# A nanobody against the cell division protein FtsJ

The target is FtsJ from Cohnella, possibly a single domain of it: MKNLFLDDKRVAPDGYVLVKSVRQCIEYLERNAVARLSLDYNLGKNKPKGYRVALYMVRRKKFPPHITIHSNSPRGRMKMYRLLARHKPKGVSLEIRPLPTPLK

The starting nanobody, numbered sequentially along the chain: EVQLVESGGGVVQPGGSLRLSCVASRITFSRNVMAWYRQTPGNQRDWLATILNDGSTNYADSVKGRFTVSRDNAKNTVYLQMNSLRPEDTALYYCRDEDKDYWGQGTLVTVSS

Every structure and outcome here is a prediction from a structural model, and none has been verified by measurement.

## CDR2 and CDR3 beside the target's basic residues

We begin with Asn53Asp in the binder's CDR2, where the asparagine only grazes the target's Arg59. Against the starting design, this variant wins on predicted affinity and becomes the template. Asp53 rests against Arg59 and forms a salt bridge with it, so the gain probably comes from adding a complementary charge with almost no change in shape.

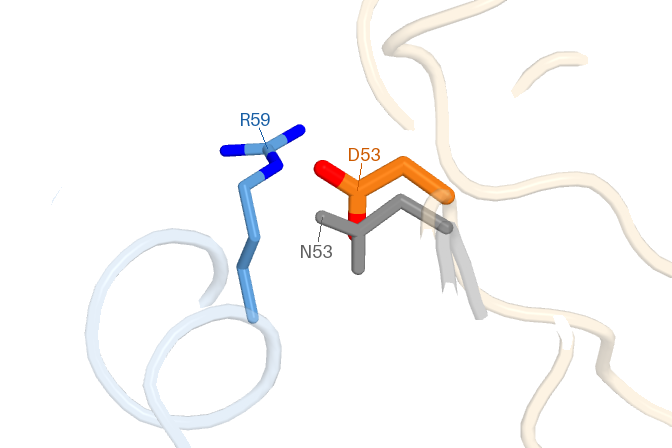
Asn53Asp beside target Arg59, with the old side chain gray, the new one orange and target residues blue. These views use one predicted model apiece and draw its polar contacts as dashes; some don't hold up in repeat predictions, and the text doesn't count them.

Arg96Tyr and Asp101Pro come together in CDR3, where Arg96 sits near the like-charged target Lys79 and Asp101 makes a salt bridge with it. Owing to the pair, the modelled complex weakens. Tyr96 hardly reaches Lys79, and Pro101 holds no lasting contact. Losing the bridge may cost more than easing the repulsion repays.

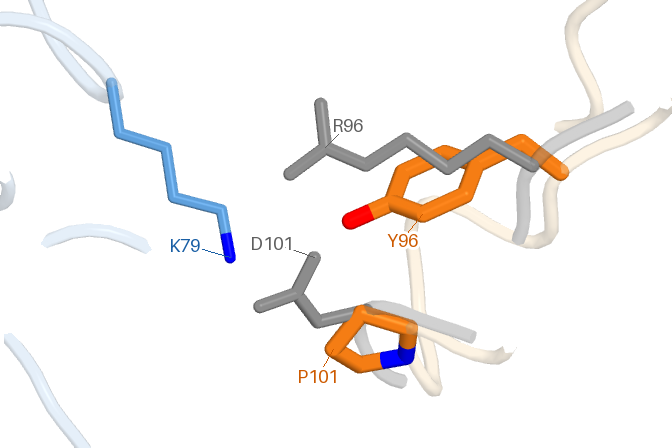
Arg96Tyr and Asp101Pro near target Lys79.

Ser56Gln replaces a CDR2 hydrogen bond partner of target Lys61, while Asp101Gln replaces the acid facing Lys79. I flag this variant as probably far looser than the template. The model cannot place it reliably. Both lysine contacts are at stake, so neither replacement can be blamed alone.

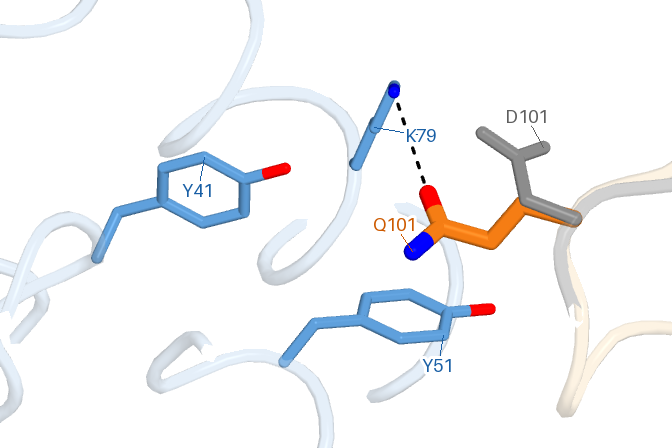
Asp101Gln with target Tyr41, Tyr51 and Lys79.

## CDR2, from Arg59 across to His87

Thr50Leu and Leu52Arg both lie in CDR2. Thr50 touches and hydrogen-bonds to target His87, and Leu52 leans on target Val58. I'd call the pair a predicted winner for binding, and it joins Asp53 in the template.

Leu50 keeps the packing on His87, while Arg52 hydrogen-bonds to the Val58 backbone and lies along target Arg59 and Lys61. The binder's Trp47 and Asn58 gain contacts with His87, and its Val33 with Arg59, though Asn58 lets go of the target's Arg86 backbone. Arginine is surprising among so many positive charges, but its reach may compensate. We cannot divide the credit between the two replacements.

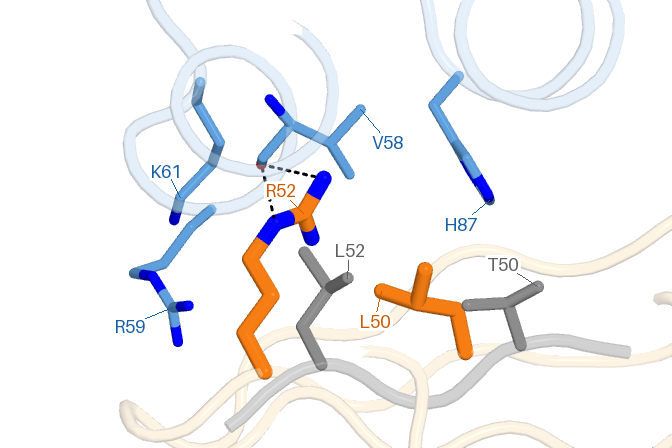
Leu52Arg and Thr50Leu with target Val58, Arg59, Lys61 and His87.

Asn58Phe changes the CDR2 residue that now touches and hydrogen-bonds to target His87. Against the template, the variant loses heavily on predicted affinity. No trustworthy complex emerges. A phenyl ring cannot supply that hydrogen bond and may also be too bulky here.

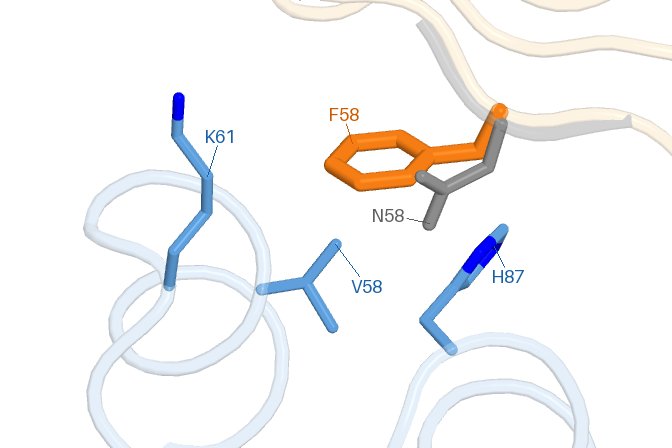
Asn58Phe laid onto the earlier pose, with target Val58, Lys61 and His87.

Asp53Phe puts a ring in place of the acid resting on target Arg59. Owing to this replacement, the predicted complex weakens sharply. Its arrangement becomes uncertain, which suggests that this basic patch prefers a small acid to a large hydrophobic group.

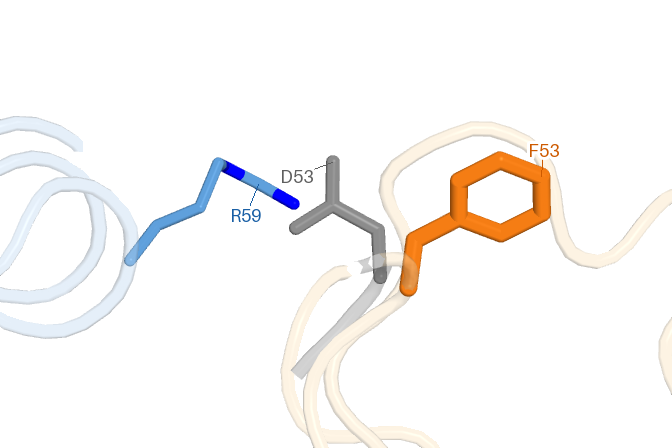
Asp53Phe laid onto the earlier pose, beside target Arg59.

Asp53Leu changes that same contact, together with Asp99Ser in CDR3, where the aspartate touches target Leu55 and forms a salt bridge with Arg59. This one I flag as probably much looser than the template. The model finds no convincing placement, plausibly because Arg59 loses both neighbouring acids at once.

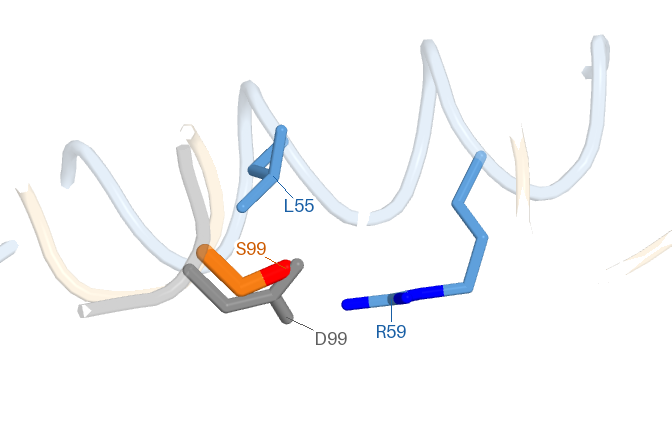
Asp99Ser laid onto the earlier pose, with target Leu55 and Arg59.

Arg52Ser shortens the side chain spanning the target's Val58 backbone, Arg59 and Lys61, and Asp53Asn restores the original amide beside Arg59. I'd call the combination a heavy loser for predicted binding. There is no dependable structure to inspect, but serine presumably falls short of the backbone, and the helpful charge at 53 is gone too.

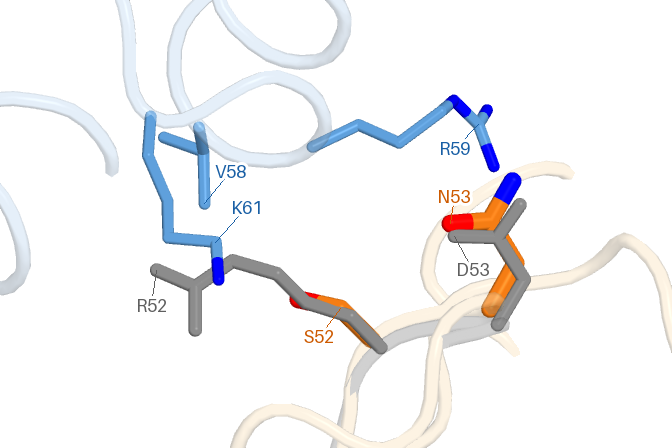
Arg52Ser and Asp53Asn laid onto the earlier pose, with target Val58, Arg59 and Lys61.

Arg52Tyr alters the same link to target Val58, and Asn58Thr alters the hydrogen bond partner of target His87. Against the template, this variant loses by a wide margin on computed affinity. The binder shifts: Tyr52 bonds to the target's Leu55 backbone and packs against Leu55 and Arg59, while Thr58 only brushes His87. The binder's Val33, Tyr37 and Leu50 lose contacts with Arg59, Arg86 and His87 respectively, so the new position seems to sacrifice more than it gains.

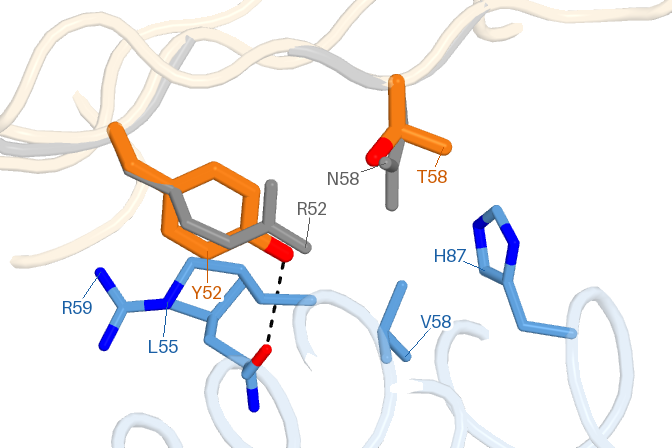
Arg52Tyr and Asn58Thr with target Leu55, Val58, Arg59 and His87, the old binder laid onto the new pose.

## The three loops around the Tyr51–Arg60 helix

Val33Leu lengthens a CDR1 side chain lying against target Leu55 and Arg59. Owing to this replacement, the modelled complex strengthens greatly, and the variant becomes the template. Leu33 now packs against target Val58 and Arg59, and its extra reach probably fills the space along the helix better.

CDR3 adjusts too. The binder's Arg96 is no longer close to target Lys79, and its Glu98 leaves Leu55 and now hydrogen-bonds to target Tyr51 through a backbone contact.

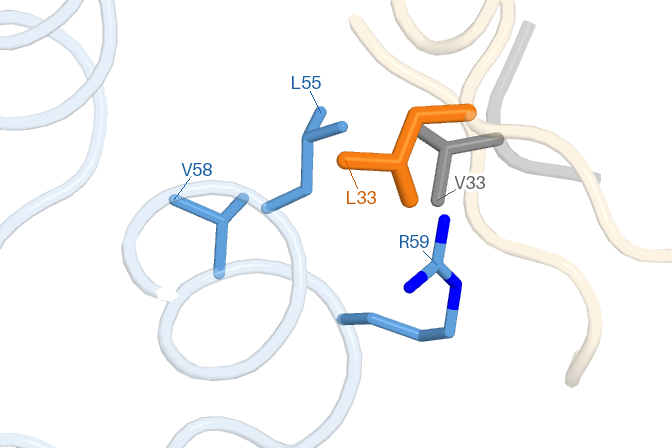
Val33Leu with target Leu55, Val58 and Arg59.

Glu98Trp replaces the CDR3 residue making that bond to Tyr51. I flag it as probably far looser than the template. The model cannot settle on a complex. A backbone bond need not depend on the side chain, so bulk or lost charge may be responsible, but the contacts do not tell us.

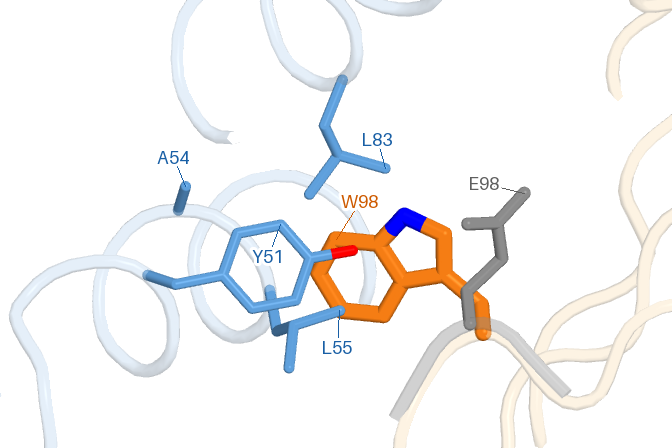
Glu98Trp laid onto the earlier pose, with target Tyr51, Ala54, Leu55 and Leu83.

Arg52Thr removes the binder's arginine from the target's Val58 backbone, Arg59 and the like-charged Lys61. I'd call it a major loser for predicted binding. No reliable placement survives. With this replacement made alone, we can infer that arginine's reach and contacts outweigh its charge penalty.

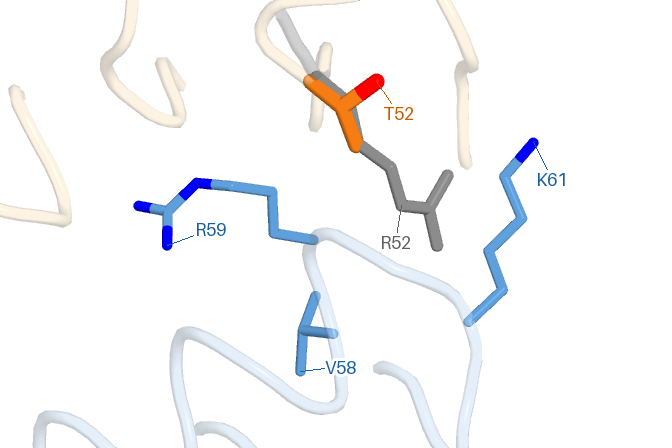
Arg52Thr laid onto the earlier pose, with target Val58, Arg59 and Lys61.

Leu33Phe and Arg52Gly change two residues that both contact target Val58 and Arg59. Against the template, the variant loses badly on predicted affinity. Its binding mode is unresolved. Given the threonine result, glycine could explain this by itself, so we learn little about phenylalanine.

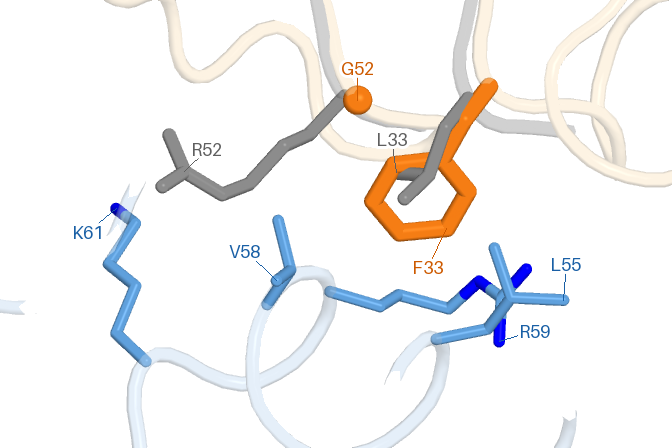
Leu33Phe and Arg52Gly laid onto the earlier pose, with target Leu55, Val58, Arg59 and Lys61.

Arg52His again changes the partner of the Val58 backbone, while Asp99Trp replaces the acid touching target Leu55 and bridging to Arg59. Owing to the pair, the computed complex weakens.

His52 preserves the backbone bond and the packing without the like-charge contact. Trp99 spreads over the target's own Arg52, Leu55, Tyr56 and Arg59, with a backbone hydrogen bond to the first. But the salt bridge disappears, as do the binder's Tyr37 bond to Arg86 and Asp53 packing on Arg59. The broader surface apparently does not repay those losses.

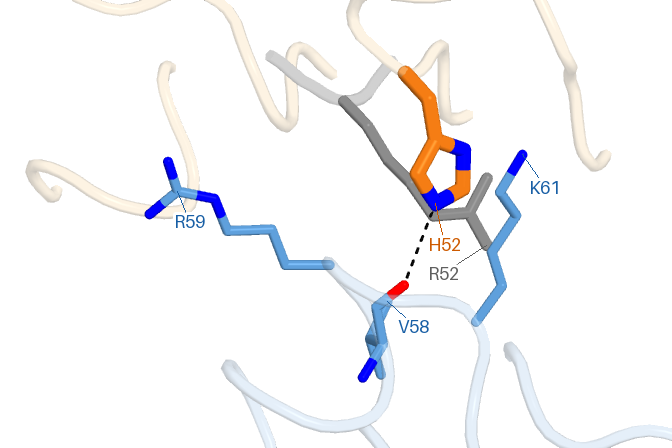
Arg52His with target Val58, Arg59 and Lys61.

## Side-chain shape at His87 and Val58

Asn58Thr now comes alone, replacing the amide that hydrogen-bonds to target His87. I flag it as probably looser than the template. Thr58 scarcely meets the histidine, suggesting that polarity is insufficient without asparagine's length and geometry.

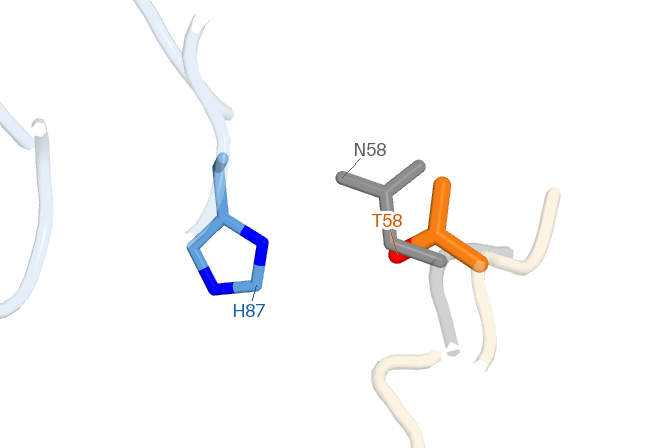
Asn58Thr beside target His87.

Leu33Arg puts a charge into the CDR1 position packed against target Val58 and Arg59. I'd call this a severe loser for predicted binding. The model offers no credible docking, perhaps because a long cation suits neither the greasy valine nor the positive arginine.

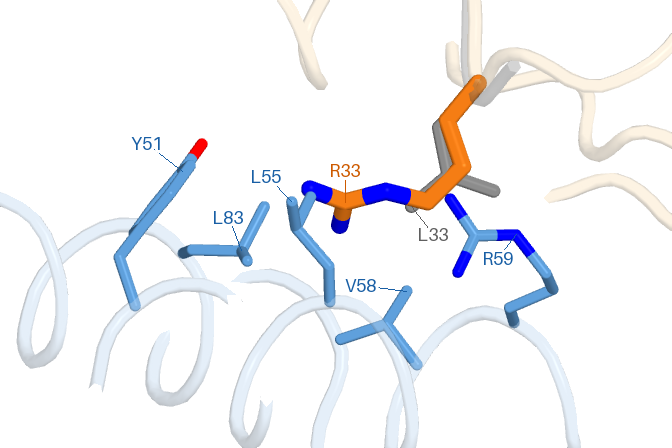
Leu33Arg laid onto the earlier pose, with target Tyr51, Leu55, Val58, Arg59 and Leu83.

Leu33Ile changes only the branching at that same contact. Against the template, the variant loses on predicted affinity. Ile33 keeps Arg59 but misses Val58, and the binder's Arg96 returns near target Lys79. The binder's Arg31 loses its backbone bond to Arg59, and Asp99 its packing on Leu55. Like valine, isoleucine branches close to the backbone, which probably denies it leucine's fit.

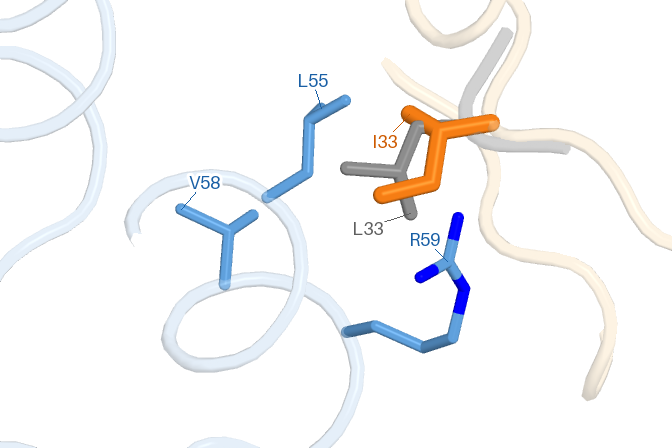
Leu33Ile with target Leu55, Val58 and Arg59.

## What the target asks of a binder

The best design carries Val33Leu, Thr50Leu, Leu52Arg and Asn53Asp, and is predicted to bind far better than the start, with a confidently modelled interface.

Its sequence is: EVQLVESGGGVVQPGGSLRLSCVASRITFSRNLMAWYRQTPGNQRDWLALIRDDGSTNYADSVKGRFTVSRDNAKNTVYLQMNSLRPEDTALYYCRDEDKDYWGQGTLVTVSS

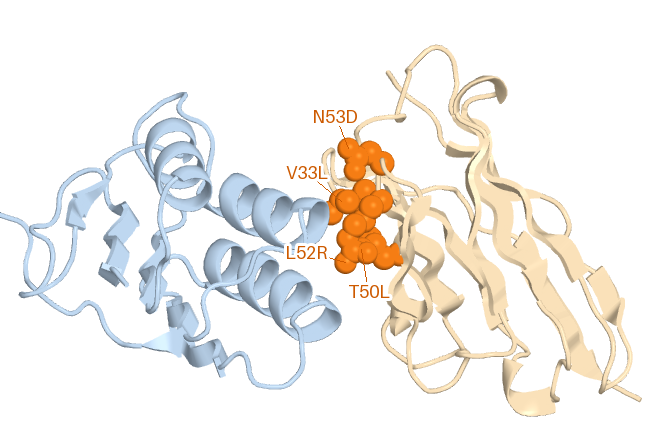
The final complex, with the target pale blue, the binder pale orange and the changed side chains as orange spheres.

The predictions favor acids facing this basic surface. In the final model, the binder's Asp53 touches target Arg59 and bridges to Arg60, while Asp54 pairs with Lys61, Asp99 with Arg59 and Asp101 with Lys79. Of these, only position 53 was varied alone.

Along the helix, they favor leucine at binder position 33 and, at 52, a side chain able to reach the target's Val58 backbone, with arginine the best supported. Around target Arg86 and His87, the binder's framework Tyr37 and Trp47 join Leu50 in packing, while position 58 prefers asparagine for its hydrogen bond.

The same predictions argue against stripping out the acids, shortening residue 52, placing a positive or β-branched residue at 33, or putting bulky aromatics at 53, 58 or 98.